# Antibody Fv variants against a putative transcriptional regulator

The starting design was an antibody Fv modelled against a largely helical surface of a putative transcriptional regulator from Alphaproteobacteria. All structures and outcomes were computed, not measured, with each effect inferred by comparing predicted interfaces.

Target: MPGLELDLETFEQKATEVADILRALANERRLMILCKLVEWGEANVTSLVEAVGLSQSALSQHLAKMRDEGIVTTRRESQTIWYRIADPRIEQLFGLLYELYCKQAKTDKSA

Starting design: VH: EVQLVQSGAEVKKPGASVKVSCKASGYTSTSNIVHWVRQAPGQGLEWIGGIIPVIGDTVYRRKFQGRVTMTADTSTSTVYMELSSLRSEDTAVYYCARQDLLTSDEVWGQGTLVTVSS VL: DVQVTQSPSSLSASVGDRVTITCRSSQSLSYDDDAIQLSWYLHKPGKAPQLLIYEASNRASGVPDRFSGSGSGTDFTLTISSLQPEDFATYYCMQSLKDPHTFGQGTKVEIK

Structure prediction before any mutation:
């Protein structure tokens, strides 16, 4: 019965991983930031402040928390920190969410 | 446990510059932002701007744009605010405030009186 | 700029009184179901401002239970349930959703 126990444990581990990802995405501010990161590939704080319309401190709080949670990662170029989505699976999943909801929301407001 | 210690009081003539330091001591994280806030005599609190020390990104209130510069020296855990072209209206107590970006904990320096007089 | 306006500008109260201060923002600070970027500060002459409430309703570390914050959208309230001698001070709300951060004009709470 070892194979059956491994199958059940694998399923439960996958479900936990997916639930953690969905919990991390369940935030409107994070969705807006991640939408821009998907659109641009990577961004610095200054560009995101202008695009998202949050204060530097409000935006930086979200970025710090998402980095600590492994959702985004950074690279340093000279004196600038660039943020990007850390996991290709999150990028692909959020790309779908963007297409279904973020793009549609912009269309609804253009009338 | 974090403490912010600011530089001492300054007396300046109109047209001069002042540079106030704000040094963090105790346990500190790298994920923080430092704000500068002032209070002129008989007035309320006024936000001047903020700096993210680890990367040096700054935002200034428009009325100070062109006269204020905020810098950070991460090797000494010190942030600086320099205000140039001083006027009598700039007489105020200047505070630094450090906000932890992960916990939202906030610590204030003791304040620095800057007096601008002829 | 987002403006925040406090009411009243001053009030007189006795120890033990319930005190209520309001703060109105020119724009909604309830941007989503996340943290509301509205804070309350206590300030006494000769001392640094002290954070009392962050995110509209969360007490900062070490702040007594008699301080509470509430509100959403554009309207916020700081309540002191039973005023103590050390609570006579000027209180400020501040919004941090948009740059520049802006403070209310202050509310001075004086002993009656």
């Amino acid at each position: 019965m070892p194979g059956l126990e491994l199958d059940l444990e694998t399923f439960e581990q996958k479900a936990t991983e997916v639930a953690d990802i969905l919990r991390a995405l369940a935030n409107e501010r994070r969705l807006m930031i991640l939408c821009k990161l998907v659109e641009w590939g990577e961004a610095n704080v200054t560009s995101l402040v202008e695009a998202v319309g949050l204060s530097q401190s409000a935006l930086s709080q979200h970025l710090a928390k998402m980095r600590d949670e492994g959702i985004v990662t950074t690279r340093r170029e000279s004196q600038t920190i660039w943020y990007r989505i850390a996991d290709p699976r999150i990028e692909q999943l959020f790309g779908l969410l963007y297409e279904l909801y973020c793009k549609q929301a912009k269309t609804d407001k253009s009338a | 446990e974090v403490q912010l210690v600011q530089s001492g009081a300054e007396v300046k003539k109109p047209g001069a510059s002042v540079k106030v330091s704000c040094k963090a001591s105790g346990y500190t994280s790298t994920s923080n932002i430092v704000h500068w806030v002032r209070q002129a005599p008989g007035q309320g609190l006024e936000w001047i701007g903020g700096i993210i020390p680890v990367i040096g990104d700054t935002v200034y209130r428009r009325k100070f744009q062109g006269r204020v510069t905020m810098t950070a020296d991460t090797s000494t855990s010190t942030v600086y605010m320099e205000l140039s072209s001083l006027r009598s209206e700039d007489t105020a107590v200047y505070y630094c405030a450090r906000q932890d970006l992960l916990t939202s904990d906030e610590v204030w320096g003791q304040g620095t009186l800057v007096t601008v007089s002829s | 700029d987002v403006q925040v306006t406090q009411s009243p500008s001053s009030l007189s109260a006795s120890v033990g009184d319930r005190v209520t201060i309001t703060c109105r923002s020119s724009q909604s600070l309830s941007y989503d179901d996340d943290a509301i970027q509205l804070s309350w500060y206590l300030h006494k002459p000769g001392k640094a401002p002290q954070l009392l409430i962050y995110e509209a309703s969360n007490r900062a570390s070490g702040v007594p239970d008699r301080f509470s914050g509430s509100g959403s959208g554009t309207d916020f309230t700081l309540t002191i349930s039973s005023l103590q001698p050390e609570d006579f001070a000027t209180y400020y709300c501040m919004q941090s959703l948009k740059d520049p951060h802006t403070f209310g004009q202050g509310t001075k709470v004086e002993i009656k």

Binder residues carry the prefix H: (heavy chain) or L: (light chain), target residues carry none, and numbering is sequential along each chain. The design sat over Ser55, Gln56 and Ser57, where a target loop enters a helix. CDR-L3 hydrogen-bonded to this segment, while CDR-H1 and CDR-H2 gathered around Gln56. CDR-H3 lay further along the helix, between Ser60 and Lys65, and CDR-L1 reached Asn27, Arg29 and His62. Each candidate was made from the best design so far, called the reference, and compared with it.

(1) The L:D34E candidate was set against the reference, and its predicted binding was indistinguishable. In CDR-L1, L:Asp34 had hydrogen-bonded to Asn27 and His62, whereas the longer glutamate only grazed Asn27. Those bonds therefore seemed dispensable, at least with the negative charge preserved. The swap was not kept.

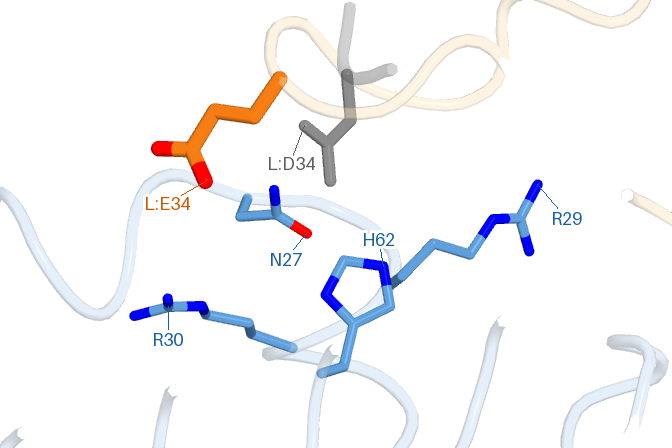
L:D34E is shown with Asn27, Arg29, Arg30 and His62, the old side chain in gray, the new in orange and target residues in blue. Each close-up shows one of several predicted models, with close polar atoms joined by dashes; a bond that most other predictions lack is treated as absent in the text.

(2) Taking on H:S104T and L:S96F resulted in a predicted loss of binding. In CDR-H3, threonine gave up the faint contact of H:Ser104 with Gln61. In CDR-L3, L:Phe96 retained the backbone hydrogen bond to Ser55. Elsewhere, H:Leu101 gained contact with Ala64, and L:Gln37 lost contact with Ala58. The decline could not be assigned to either swap, and both were dropped.

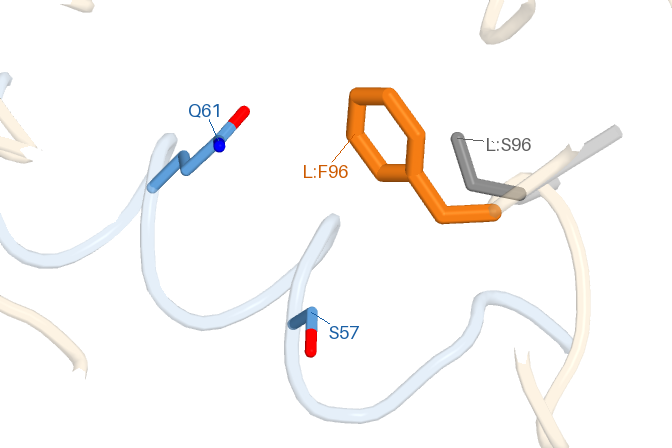
L:S96F is shown with Ser57 and Gln61.

(3) For the candidate with H:I52T and H:D57S in CDR-H2, computed affinity held steady. H:Thr52 replaced packing against Gln56 with a hydrogen bond. H:Ser57 kept the backbone bond to Gln56 and added hydrogen bonds to Thr46 and Gln56, while H:Ile33 lost its Gln56 contact. The polar gains may have merely offset the lost packing, and the reference stood.

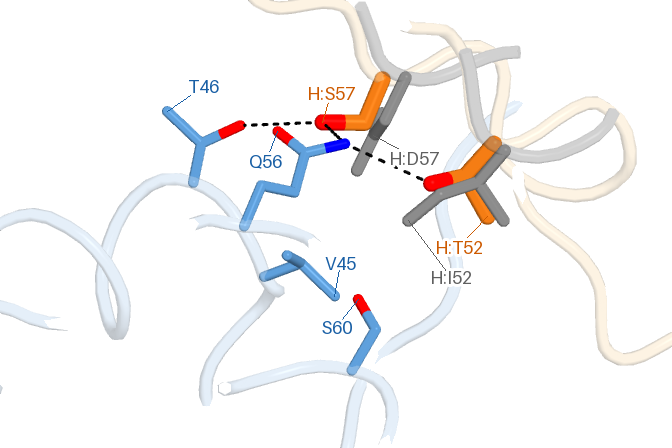
H:I52T and H:D57S are shown with Val45, Thr46, Gln56 and Ser60.

(4) The binder was modified through H:Q99H and L:D34L, and its modelled affinity fell sharply. H:Gln99 in CDR-H3 had lightly touched Ser57 and Gln61, and L:Asp34 had bonded to Asn27 and His62. The candidate could not be placed reliably on the target, so its contacts were unknown. Leucine may have suited that polar patch less well than either acid, but the histidine could equally have been responsible. Neither was kept.

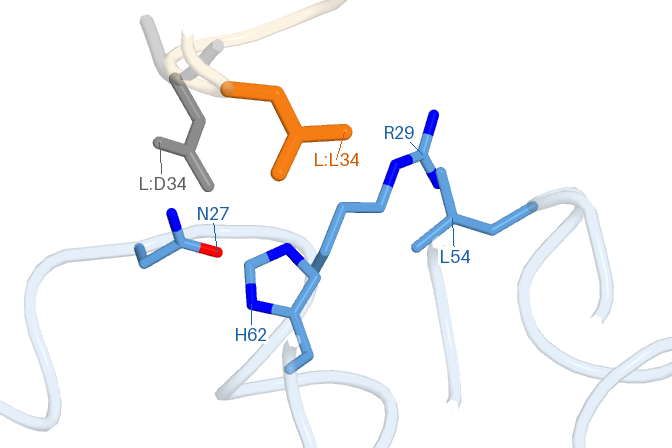
L:D34L is shown with Asn27, Arg29, Leu54 and His62.

(5) L:A35D and L:K98R were predicted to leave the binder better able to bind the target. L:Ala35 in CDR-L1 had lacked a stable partner, whereas aspartate formed a salt bridge with Arg29 and a hydrogen bond to His62. In CDR-L3, L:Arg98 preserved lysine's bond to the Gly53 backbone and also rested against that residue. Pairing an acid with Arg29 was a plausible source of the gain, although its effect was not isolated. Both swaps entered the reference.

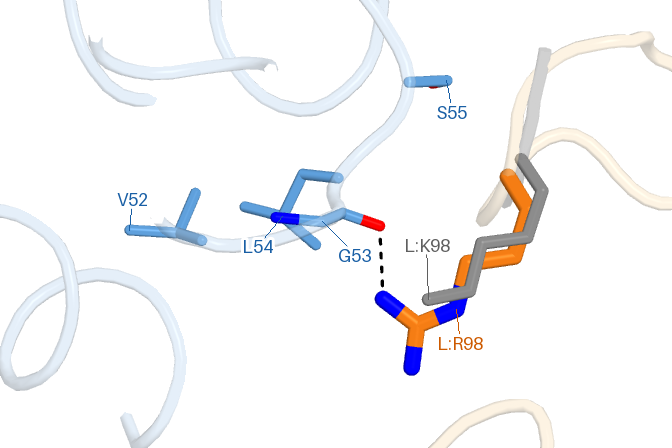
L:K98R is shown with Val52, Gly53, Leu54 and Ser55.

(6) The candidate carrying L:S30Y and L:S96Q performed far worse than the reference in the predictions. L:Ser30 in CDR-L1 had brushed Arg29, and L:Ser96 had made a backbone bond to Ser55. With both serines enlarged, no dependable binding arrangement emerged, leaving no contacts to explain the loss. Both swaps were discarded.

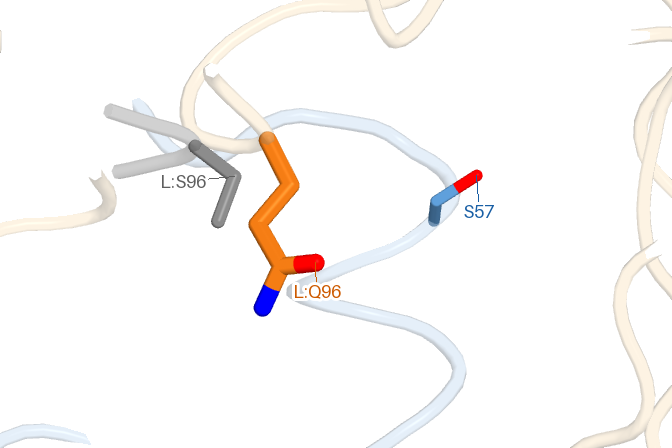
L:S96Q is shown with Ser57.

(7) When the candidate with H:V54Q and L:D99N was set against the reference, its modelled binding was inferior. In CDR-H2, H:Gln54 lost valine's backbone bond to Arg76 and only skimmed Arg76 and Ile81. In CDR-L3, neutral L:Asn99 stayed against Ser55 but lost aspartate's bond to the Gln56 backbone. Ser57 bonded to H:Gln99 instead of L:His101, and L:Arg98 no longer rested on Gly53. Either swap could have loosened this hydrogen-bond network, and neither was retained.

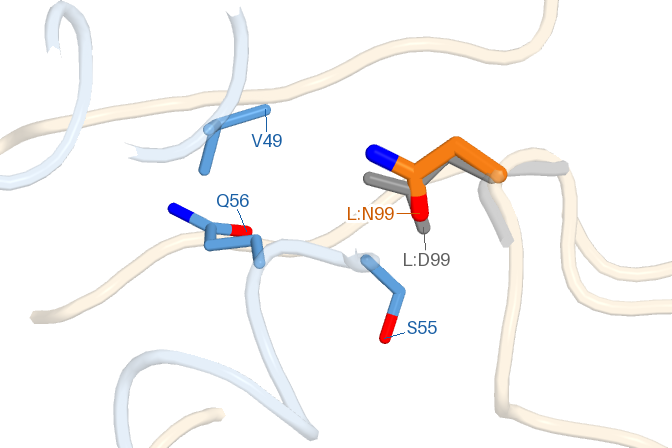
L:D99N is shown with Val49, Ser55 and Gln56.

(8) Introducing L:R98K and L:D99E resulted in a large predicted loss of binding. The replaced CDR-L3 residues had bonded to the backbone at Gly53 and Gln56, but the candidate's position on the target was too uncertain to assign contacts. Because lysine had been accommodated in the starting design, suspicion fell on the extra length of glutamate. The reference was unchanged.

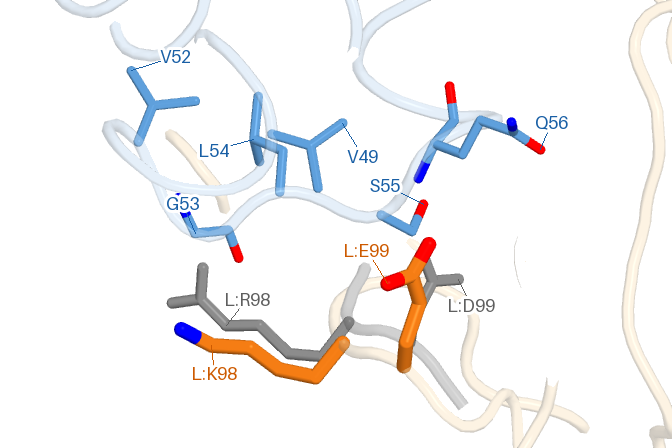
L:R98K and L:D99E, laid onto the earlier design's pose, are shown with Gly53, Leu54, Ser55 and Gln56.

(9) For the L:Q37Y candidate, predicted affinity improved. Tyrosine at this CDR-L1 position maintained glutamine's contact with Ala58 and added a hydrogen bond to His62. Its rigid ring probably covered the small alanine while carrying a hydroxyl within reach of the histidine. Elsewhere, H:Ile55 gained contact with Gln79, and L:Tyr31 lost contact with Glu28. The swap was carried forward.

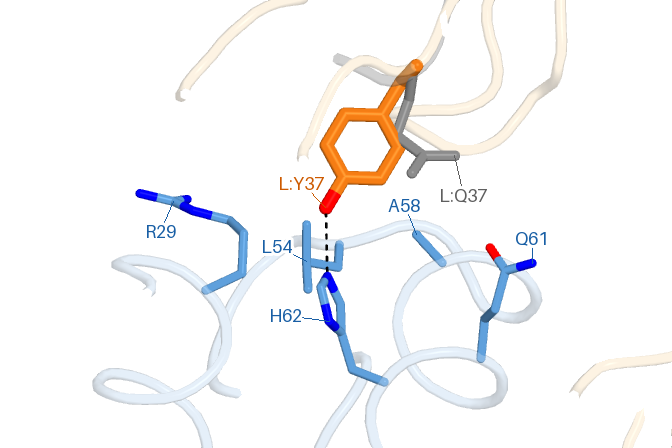
L:Q37Y is shown with Arg29, Leu54, Ala58, Gln61 and His62.

(10) The binder was altered through L:R98T, and its computed affinity held steady. Arginine had bonded to and lain against Gly53, but had also sat near the positive charge of Arg29. Threonine made only glancing contact with Gly53 and Ser55. Relief of repulsion may have balanced the lost interactions. The reference kept arginine.

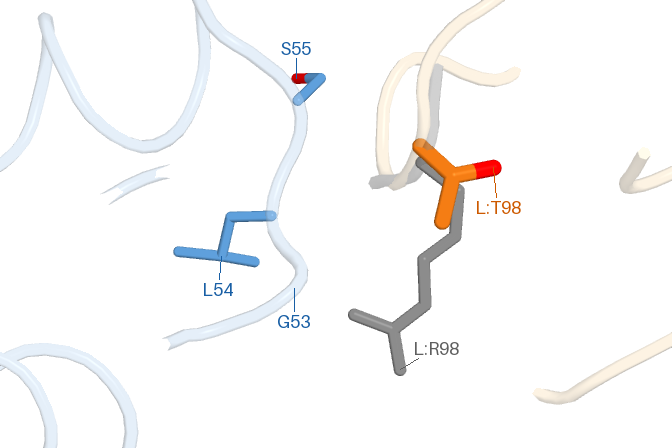
L:R98T is shown with Gly53, Leu54 and Ser55.

(11) L:D99Q was predicted to leave the binder far less able to bind the target. Glutamine preserved the Ser55 contact and the bond to the Gln56 backbone, and added packing against Gln56, so local contacts did not explain the loss. The heavy chain, however, lost contacts with Thr46, Asp68 and Gln79. Together with the asparagine and glutamate candidates, this suggested that both the charge and the short reach of L:Asp99 mattered. Aspartate stayed.

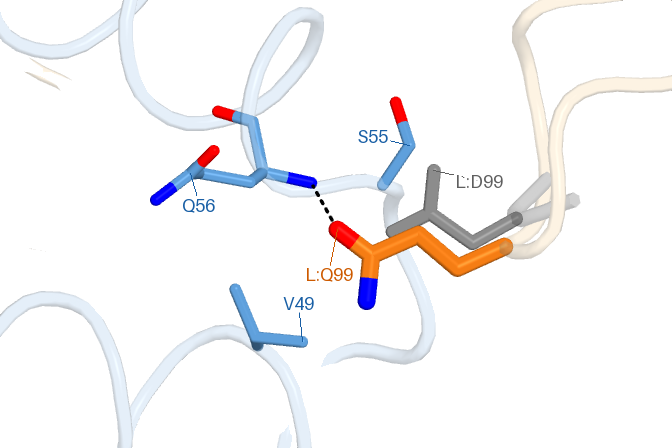
L:D99Q is shown with Val49, Ser55 and Gln56.

(12) In the predictions, the H:I52N candidate performed on par with the reference. Isoleucine had lain against Gln56, whereas asparagine found no lasting partner. Contacts of H:Ile33 with Gln56, H:Ile55 with Gln79 and H:Asp57 with Thr46 also lapsed, while H:Leu101 reached Ala64. Hydrophobic packing at H:52 appeared nonessential, and the swap was not adopted.

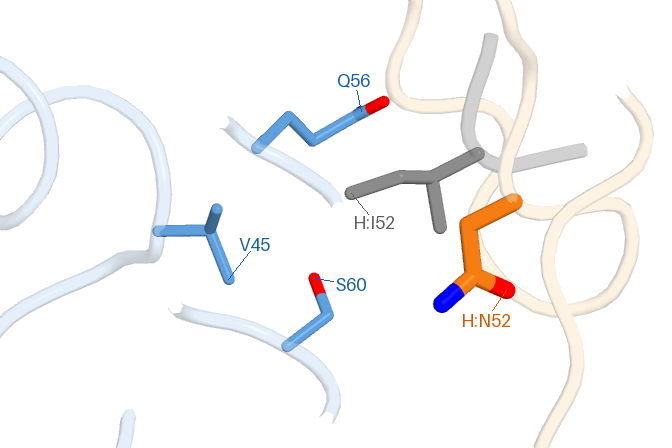
H:I52N is shown with Val45, Gln56 and Ser60.

(13) The candidate with H:I52H and H:I55D was compared with the reference, and its computed binding was about the same. H:His52 left Gln56 and only brushed Ser60. H:Asp55 kept isoleucine's contact with Ile81 but not with Gln79. H:Ile33 again parted from Gln56, and H:Asp57 from Thr46. This part of CDR-H2 seemed tolerant of polar side chains, and the reference stood.

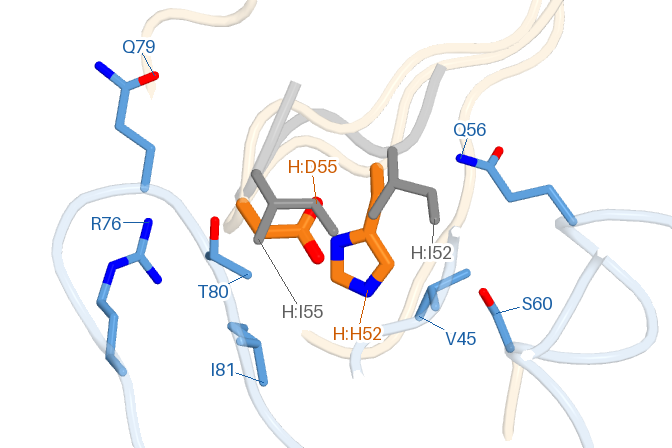
H:I52H and H:I55D are shown with Gln56, Ser60, Arg76, Gln79 and Ile81.

(14) Taking on H:S31D and H:I55S resulted in a predicted improvement in binding. In CDR-H1, H:Asp31 turned serine's hydrogen bond with Arg67 into a salt bridge. The small H:Ser55 only grazed Gln79 and Ile81, where isoleucine had packed. H:Leu101 gained Ala64, and H:Asp57 lost its bond to Thr46. Charge pairing with Arg67 was the likelier explanation, but neither swap was tested alone. Both joined the reference.

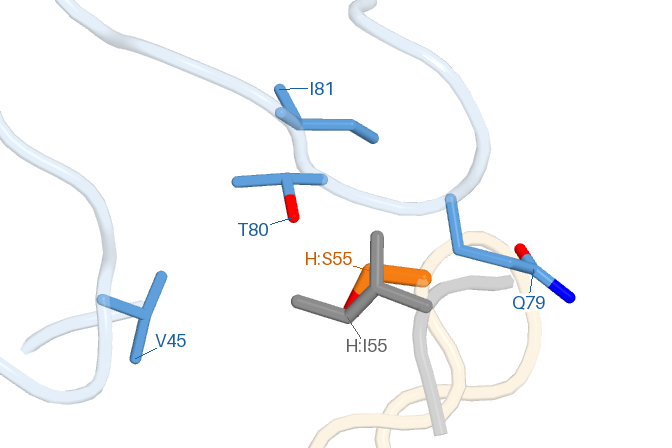
H:I55S is shown with Val45, Gln79, Thr80 and Ile81.

(15) For the L:S96Y candidate, modelled affinity was essentially unchanged. Tyrosine made the same backbone bond to Ser55 as serine, an interaction that needs no particular side chain. Bulk alone at L:96 was thus unlikely to explain candidates 2 and 6, where the accompanying swaps may have contributed. Serine was retained.

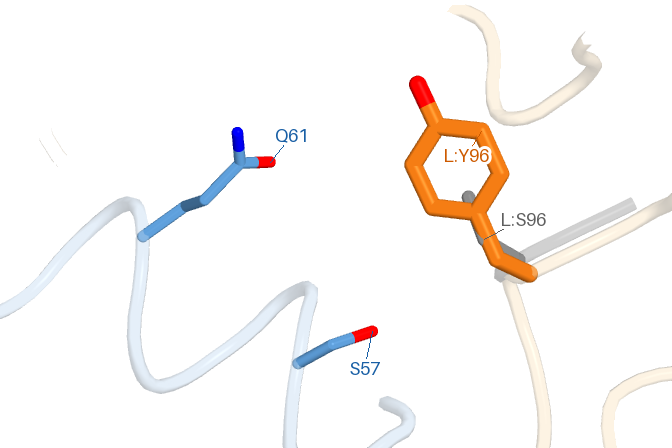
L:S96Y is shown with Ser57 and Gln61.

(16) The binder was modified through H:H35N, and its predicted affinity stayed level. Both histidine and asparagine at this CDR-H1 position made only marginal contact with Ser57. The bond from L:His101 to Ser57 disappeared without evident cost, suggesting that it contributed little. The swap was not kept.

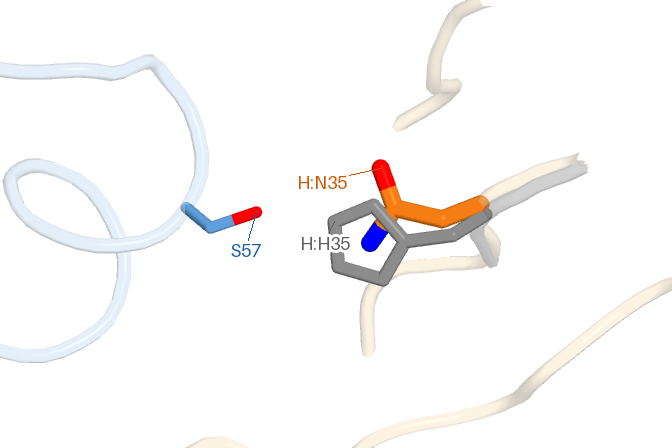
H:H35N is shown with Ser57.

(17) H:D100N was predicted to leave the binder just as able to bind the target. Neither side chain at this CDR-H3 position engaged the target consistently, which probably explained why removing the charge mattered little, although H:Leu101 lost contact with Ala64. The reference remained in place.

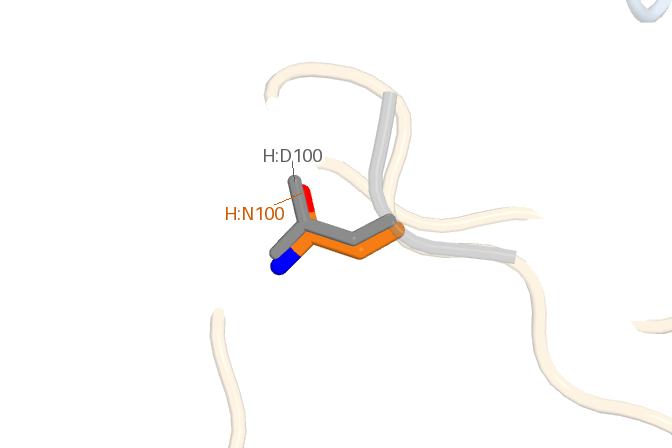
H:D100N is shown with no target residue close enough to be drawn.

The best design overall was candidate 14, which carried H:S31D, H:I55S, L:A35D, L:Q37Y and L:K98R. Its interface was modelled with confidence, and its predicted binding was far better than that of the starting design.

Final design: VH: EVQLVQSGAEVKKPGASVKVSCKASGYTSTDNIVHWVRQAPGQGLEWIGGIIPVSGDTVYRRKFQGRVTMTADTSTSTVYMELSSLRSEDTAVYYCARQDLLTSDEVWGQGTLVTVSS VL: DVQVTQSPSSLSASVGDRVTITCRSSQSLSYDDDDIYLSWYLHKPGKAPQLLIYEASNRASGVPDRFSGSGSGTDFTLTISSLQPEDFATYYCMQSLRDPHTFGQGTKVEIK

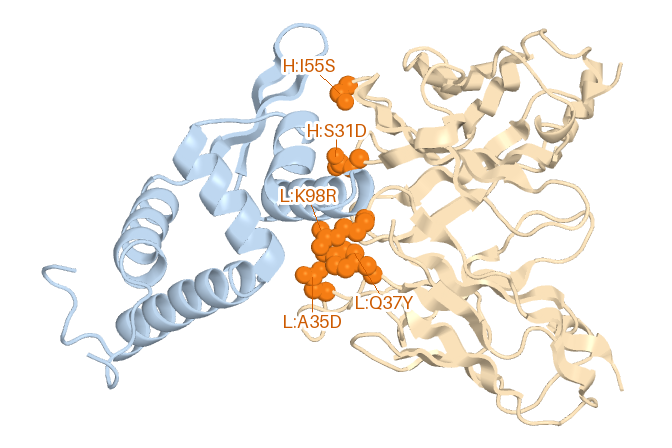
The whole final complex is shown with the target in pale blue, the binder in pale orange and side chains that differ from the start as orange spheres.

The predictions favored a binder that held the Gly53 to Ser57 segment through CDR-L3, with backbone bonds from L:96 and L:97 and a short, acidic aspartate at L:99. They also favored tyrosine at L:37, spanning Ala58 and His62, which was the only gain traced to a single swap. Aspartates near the target's basic residues appeared in the improved pairs: H:Asp31 met Arg67, and L:Asp35 bonded to His62, although its salt bridge to Arg29 was absent from the final model. Hydrophobic side chains completed the interface, with H:Ile33 and H:Val59 against Gln56 and H:Leu101 and H:Leu102 along the helix from Ser60 to Asp68, but these were never varied.

Positions H:52, H:55 and L:98 accepted quite different side chains, and extra hydrogen bonds around Gln56 brought no predicted benefit. The clearest change to avoid was replacing L:Asp99, even with a close relative. Leucine at L:34, histidine at H:99, tyrosine at L:30 and glutamine at L:96 also warranted caution, as did, less strongly, glutamine at H:54, threonine at H:104 and phenylalanine at L:96, although each was seen only alongside another swap.